Client: My target is a DUF4065 domain-containing protein from the TACK group: MLSSTLNPVRRAEILSSFVKFLSEAGFRFDLEDFDSRLKLQKYVFLARKFGLDLGYKFSMYIRGPYSPDLAQDYYNLPERGADILDSFDRKGFLELVRGKDGAWLEVAATILMIYEDTSDLSWAIERTSELKPWISKERIEEIVRDLDNAGLI

My starting binder is a nanobody: QVQLVETGGGLVQPGGSLRLSCTASGYISDVVMLNWVRQAPGKGLEWLSGIDVGFGITFYVDSVKGRFTISRDNAKNTLYLQMNSLQPDDTAVYFCARYDWLRPEHGYRLYWGQGTQVTVSS

A model of the two together, with the target as the first chain:
Amino acid sequence: MLSSTLNPVRRAEILSSFVKFLSEAGFRFDLEDFDSRLKLQKYVFLARKFGLDLGYKFSMYIRGPYSPDLAQDYYNLPERGADILDSFDRKGFLELVRGKDGAWLEVAATILMIYEDTSDLSWAIERTSELKPWISKERIEEIVRDLDNAGLI
Amino acid sequence: QVQLVETGGGLVQPGGSLRLSCTASGYISDVVMLNWVRQAPGKGLEWLSGIDVGFGITFYVDSVKGRFTISRDNAKNTLYLQMNSLQPDDTAVYFCARYDWLRPEHGYRLYWGQGTQVTVSS
Repeated sequence: MLSSTLNPVRRAEILSSFVKFLSEAGFRFDLEDFDSRLKLQKYVFLARKFGLDLGYKFSMYIRGPYSPDLAQDYYNLPERGADILDSFDRKGFLELVRGKDGAWLEVAATILMIYEDTSDLSWAIERTSELKPWISKERIEEIVRDLDNAGLI
Repeated sequence: QVQLVETGGGLVQPGGSLRLSCTASGYISDVVMLNWVRQAPGKGLEWLSGIDVGFGITFYVDSVKGRFTISRDNAKNTLYLQMNSLQPDDTAVYFCARYDWLRPEHGYRLYWGQGTQVTVSS
């Protein structure tokens, strides 16, 4: 049996539909806005935890997980979309991210990426706090609680 | 040991330009990100710009995009921030920061310089 993989064209078409889905949830992607691009990176990263994994490779940057390949795709989004994968838990994803700002997304994705890499939640929280001195410890604790309530840690 | 030293700050009139430098000591590898962060009087830290050493990809917040340019000289181990069209709101202490992923035991380290003062005033 051949493994199925997303080719770059299909991946970009699914990404286009996901961006449209995010607009229906209150996020309007604006390519000219750095905050908007930052948020989309985090949304795509987090969607992996809910069954939508488009295969982008993320590295830890100072503003959290970032994929250059994802950036390349959202600068060239196709007009035509494709069906988002049936495995995607839309309700669970929206329940986690609805009403959350860019700081929440950045911190949540950072904690989760370090946790995935190390299997050490206390370390992930400690490192995230030290890496983001512009985010209060109280804010980080709130975000950790949200992730715990969602079953992600 | 990683040490970061910023230079090039000073007093400049509105509309003027400055170039900040940050000289880094220690080992630099492909998985280092170099950054500029500032702190205005009475405010929190604001990340401005970064460059990924491995891929050479640059990043800017919207408030400085088009006015500030991050670059580096690999041979001199030096990071630069060219700042044009400076305005009073750009007055701050500017820090060089190195994000270092590949520390063998623990990864994810952020190293800071001491900062250099930039004042934009007539």

What does the site look like?

Consultant: The target's loop residues M60, Y61 and I62 meet side chains from all three binder CDRs. The binder's framework touches target F34, R63 and P133, and CDR3 reaches the target's helical residues I114, D117, R127 and L131. Numbering runs sequentially along each chain, with no antibody scheme. Every structure, gain, loss and neutral result here is a computational estimate, not a measurement.

Client: What's the likely effect of H106G as a first step?

Consultant: Likely a loss in binding. In CDR3, H106 only grazes target W123, and glycine grazes target D117 instead. Such faint contacts don't explain the drop. The starting design stays the parent, the best so far on which edits are made.

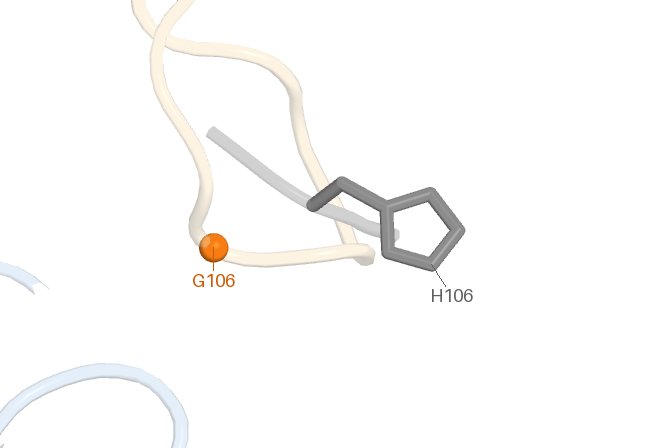
H106G, with no target residue near enough to draw; close-ups show old side chains in gray, new ones in orange and target residues in blue. Only one of the repeated predictions is pictured each time, with dashes for its possible hydrogen bonds; a bond that most other predictions lack is treated as absent in the text.

Client: Can I order N35L/G107S without worrying about losing binding?

Consultant: No, binding likely drops sharply. N35 in CDR1 rests against target I62, while G107 in CDR3 brushes target W123 and R127. The variant has no reliable bound model, and neither edit can be blamed alone.

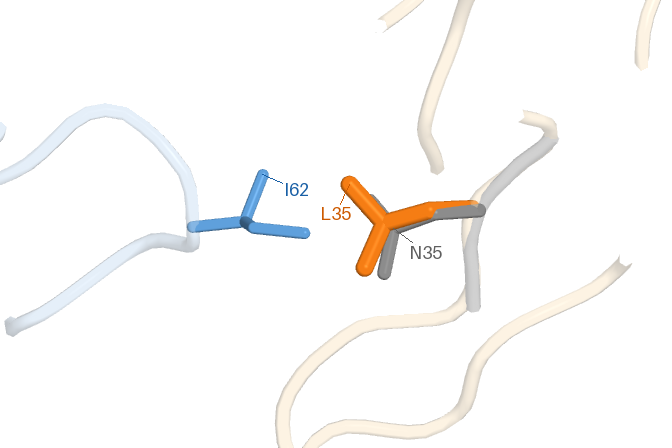
N35L overlaid on the parent's pose, beside target I62.

Client: Could you tell me whether H106R makes this a weaker binder?

Consultant: Not weaker; predicted stronger, in fact. Arginine, like histidine, only skims target W123. Elsewhere, binder V32 gains contact with target Y61, and binder R109 no longer sits near the like-charged target R127. Those shifts may outweigh binder Y108 losing target I114 and its hydrogen bond to target D117. H106R joins the parent.

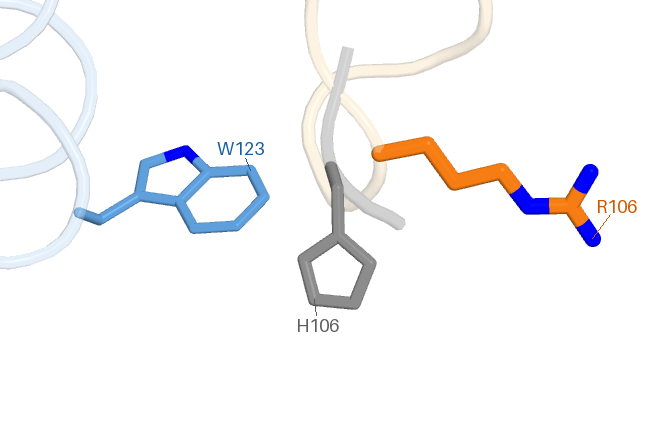
H106R beside target W123.

Client: True or false: M33I/N35I strengthens binding.

Consultant: False; predicted binding gets much weaker. In the parent's CDR1, M33 lies against target Y61 and I62, and N35 against the same I62. Isoleucine branches near the backbone and may fit poorly here, but there is no dependable pose to check.

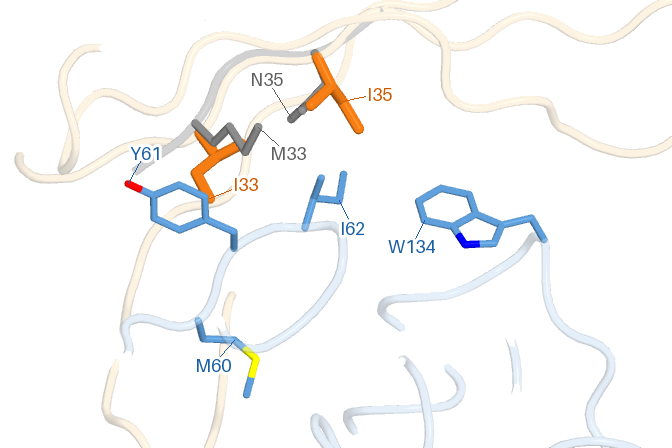
M33I/N35I overlaid on the parent's pose, with target M60, Y61, I62 and W134.

Client: What should I expect from M33L alone?

Consultant: Likely a large loss in binding. Methionine's packing against target Y61 and I62 gives way to an uncertain placement of the whole binder. Leucine is hydrophobic too, so I infer that methionine's slender, flexible shape matters.

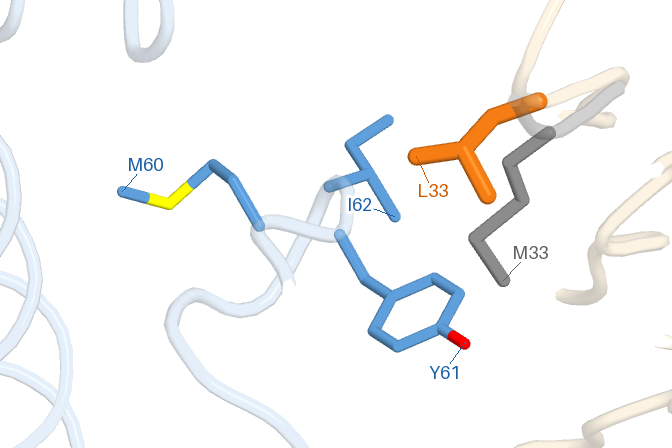
M33L with target M60, Y61 and I62.

Client: Can I safely order M33L/E105A?

Consultant: No, binding likely falls steeply. E105 in CDR3 has no lasting target contact, and the variant finds no convincing pose. Removing that charge doesn't make up for disturbing M33's fit against target Y61 and I62.

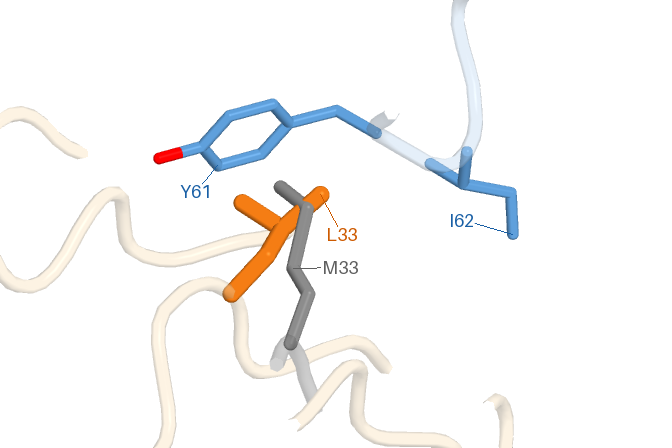
M33L with target Y61 and I62.

Client: I was wondering whether F59R weakens the binder.

Consultant: Yes, it is predicted to be far weaker. In the parent, this CDR2 ring sits against target F34, Y61 and Y66. A flexible, charged arginine probably suits that aromatic patch poorly, though its own contacts can't be modelled reliably.

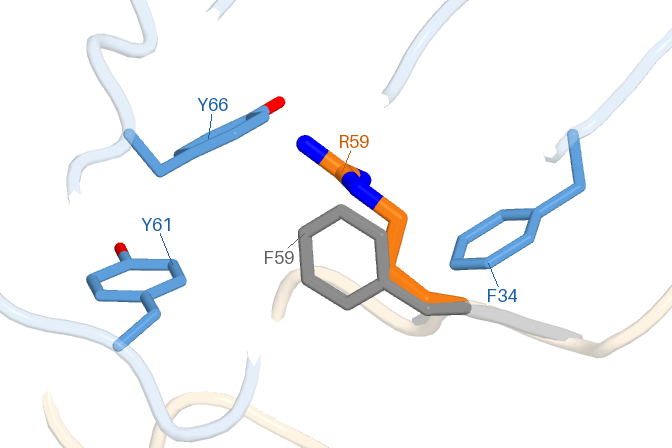
F59R overlaid on the parent's pose, with target F34, Y61 and Y66.

Client: True or false: V31A/F55H strengthens binding.

Consultant: True, predicted binding improves. Position 31 in CDR1 has no stable contact either way, while 55 in CDR2 trades packing against target P68 for a light touch on target Y61. Binder Y108 regains target I114 and the D117 hydrogen bond, and binder W101 meets target Y61 as V32 leaves it. Binder F59 loses target F34, and L110 loses target I62. Credit can't be divided, and both edits carry forward.

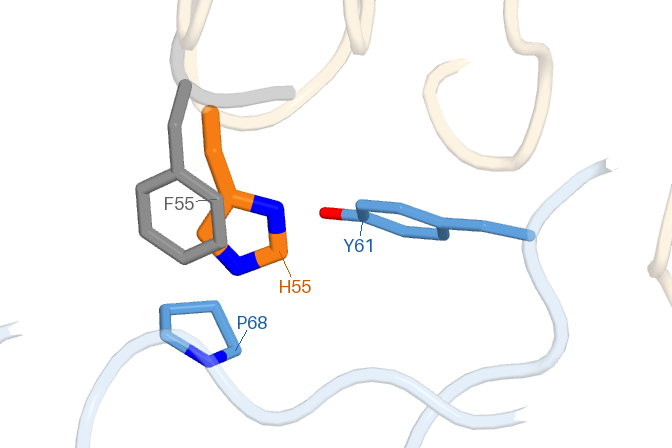
F55H with target Y61 and P68.

Client: What's the likely effect of M33L/N35I?

Consultant: Likely a heavy loss in binding. The parent's CDR1 contacts with target Y61 and I62 are replaced by no trustworthy pose. M33L was damaging alone, so this step says little about N35I.

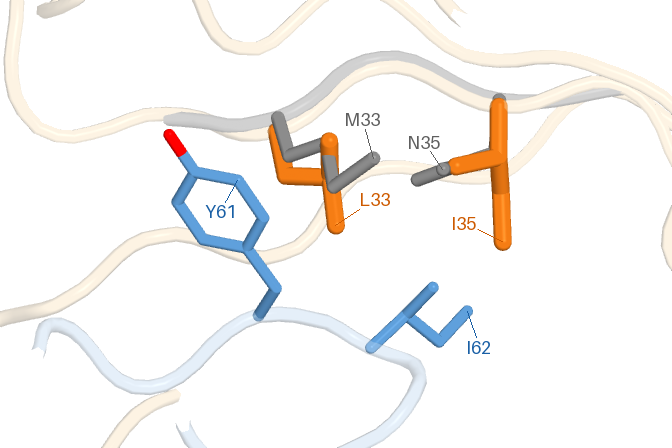
M33L/N35I overlaid on the parent's pose, with target Y61 and I62.

Client: Can I order W101F/R109Q without losing binding?

Consultant: Yes, binding is expected to hold steady. In CDR3, W101 touches target Y61, whereas phenylalanine also reaches target S59 and M60. Glutamine at 109 removes a positive charge near target R127 and just brushes that residue and target L131. Binder Y108 loses its packing against target R127, perhaps offsetting any benefit. The parent stays.

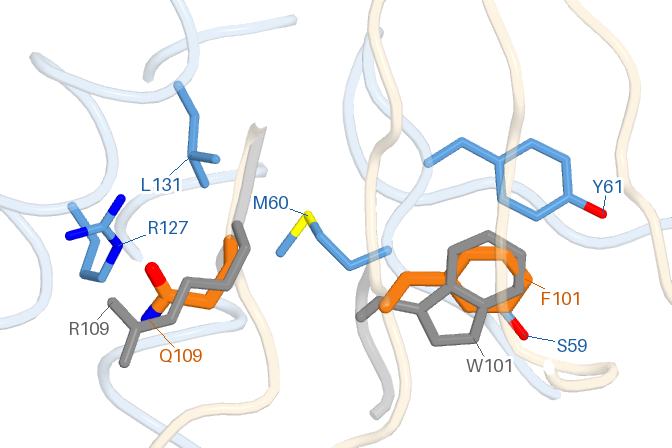
W101F/R109Q with target S59, M60, Y61, R127 and L131.

Client: Might Y99L/W101R make it a weaker binder?

Consultant: Not weaker; predicted much stronger, in fact. Y99 contacts target M60, Y61, I62 and L131, and leucine keeps only Y61. At 101, arginine gives up tryptophan's contact with target Y61 and finds no regular partner. However, binder R106 gains a backbone hydrogen bond to target W123 and L110 regains target I62, while Y108 loses target D117 and R127. Shedding two bulky rings may let CDR3 settle better. The pair enters the parent together.

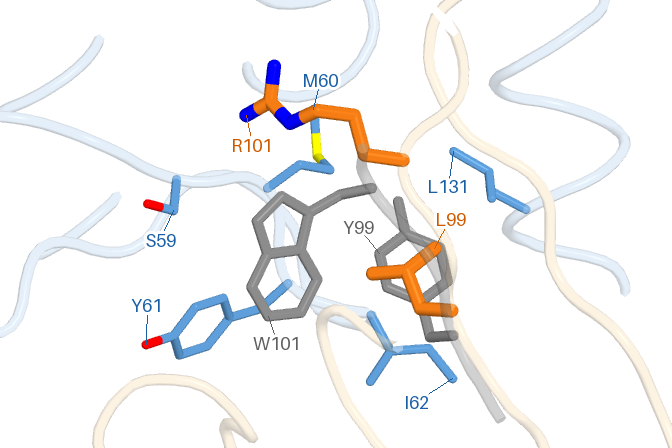
Y99L/W101R with target S59, M60, Y61, I62 and L131.

Client: True or false: H55F strengthens binding.

Consultant: False; predicted binding is essentially unchanged. Histidine grazes target Y61 and P68, and phenylalanine lies more fully against that proline, to no evident benefit. The parent keeps H55.

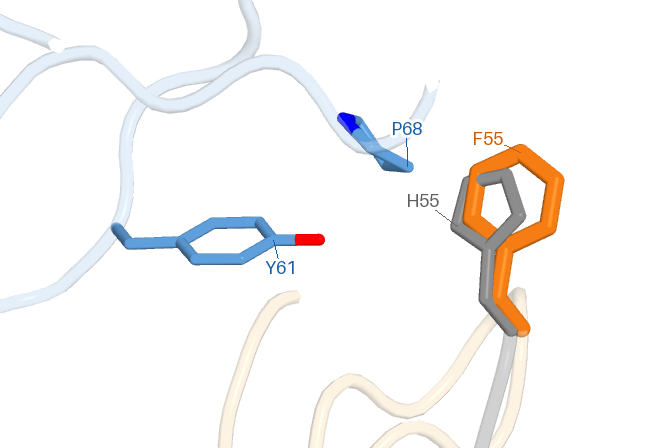
H55F with target Y61 and P68.

Client: What is H55Y/L99M likely to do?

Consultant: Likely no real change. Tyrosine settles against target P68, and methionine adds target M60 and L131 to leucine's Y61 contact. Extra hydrophobic contact doesn't appear to pay here, so neither edit is kept.

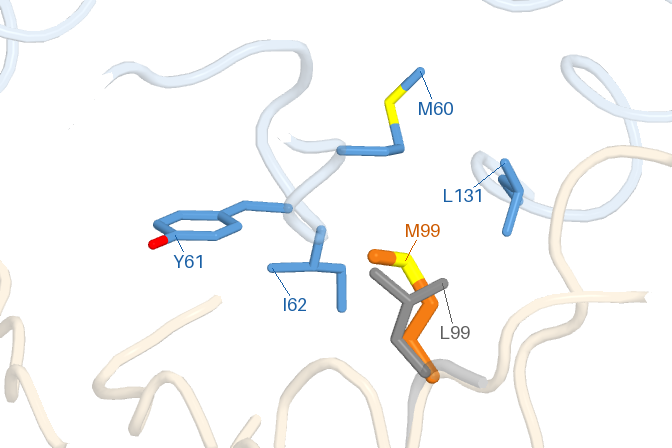
L99M with target M60, Y61, I62 and L131.

Client: Can I order R106G without worry?

Consultant: Yes, predicted binding holds. Arginine's packing against target W123 goes, but the backbone hydrogen bond survives, since it needs no side chain. Binder L99, L102 and E105 pick up target M60, R127 and W123, respectively. The earlier H106G variant lacked that bond, which may be why glycine is tolerated only now. The parent keeps R106.

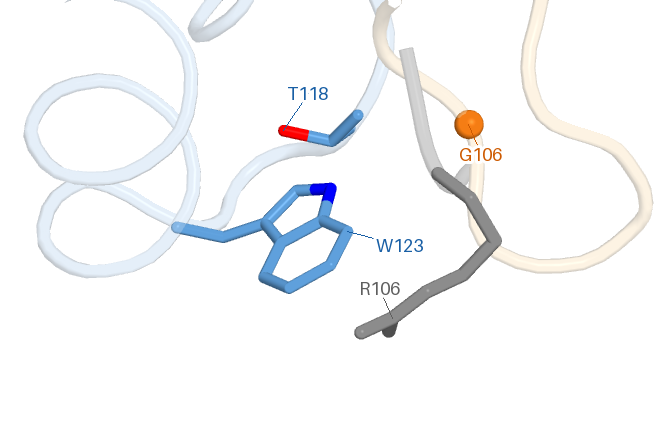
R106G with target T118 and W123.

Client: Would you tell me if Y108R weakens the binder?

Consultant: Yes, it is computed to be much weaker. This CDR3 tyrosine lies against target M60 and L131, while arginine merely brushes target E130. Binder R106 also loses its bond to target W123. A charged group seems a poor substitute for a ring on those hydrophobic residues.

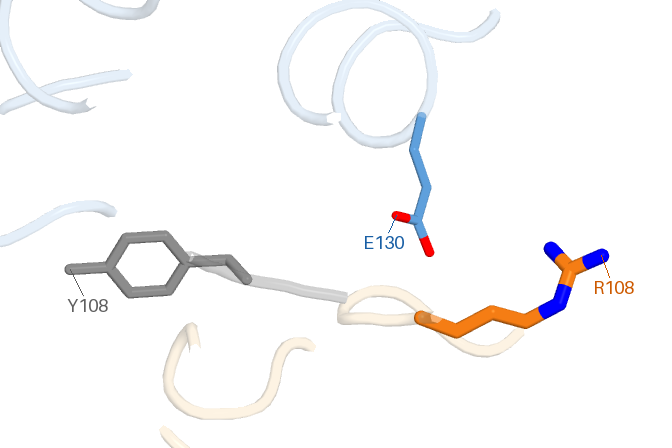
Y108R near target E130, with the parent overlaid on the new pose.

Client: True or false: H55Y/I57L strengthens binding.

Consultant: False; modelled binding stays about level. Tyrosine turns histidine's light touch on target P68 into packing, and leucine at 57 meets that proline as isoleucine does. Binder L99 also gains target M60. This part of CDR2 appears tolerant of similar side chains, and the parent stands.

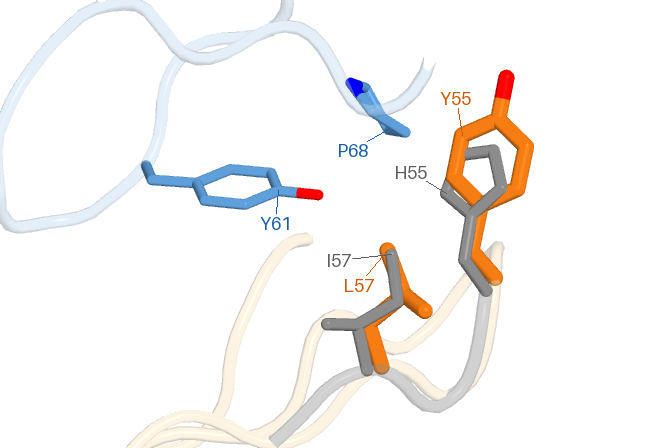
H55Y/I57L with target Y61 and P68.

Client: What's the likely effect of D52K?

Consultant: Likely a large loss in binding. D52 in CDR2 touches target Y61 and hydrogen-bonds to it. Lysine holds no consistent contact, the binder shifts, and its I57 leaves target P68. A longer, positive side chain that can't accept a hydrogen bond plausibly removes an anchor.

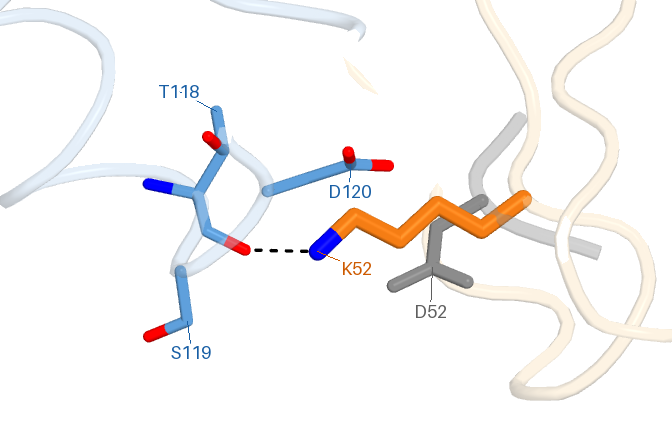
D52K near target T118, S119 and D120, with the parent overlaid on the new pose.

Client: Which design comes out best overall?

Consultant: The one carrying V31A/F55H/Y99L/W101R/H106R. It has a confidently modelled interface and is predicted to bind far better than the start: QVQLVETGGGLVQPGGSLRLSCTASGYISDAVMLNWVRQAPGKGLEWLSGIDVGHGITFYVDSVKGRFTISRDNAKNTLYLQMNSLQPDDTAVYFCARLDRLRPERGYRLYWGQGTQVTVSS

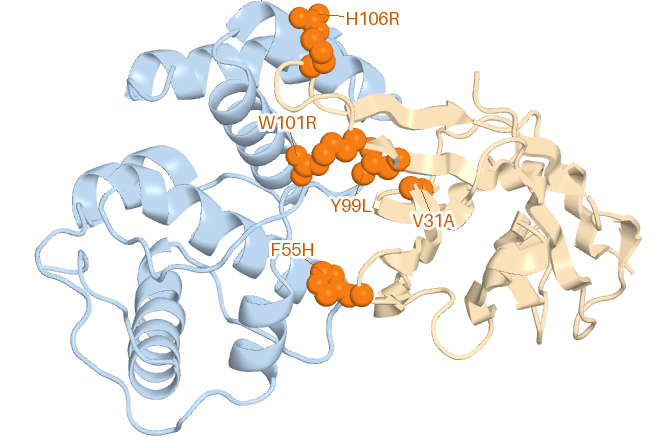
The final complex, with the target pale blue, the binder pale orange and side chains that differ from the start as orange spheres.

Client: So what does this target want from a binder?

Consultant: The predictions favor a close fit around its M60, Y61 and I62 loop. On the binder, that means flexible methionine at 33, hydrogen-bonding aspartate at 52, and aromatic rings at 59 and 108. Keeping N35 is prudent, although it is never edited alone. Framework residues L45, W47 and W112 also make contact but go untested.

In CDR3, the predictions prefer L99 paired with R101 over two large rings, along with a backbone hydrogen bond from 106 to target W123. Binder position 55 accepts histidine, phenylalanine or tyrosine, and 57 appears to accept leucine. Avoid branched replacements for M33, lysine at 52, and arginine at 59 or 108, and don't assume that more contacts mean stronger predicted binding.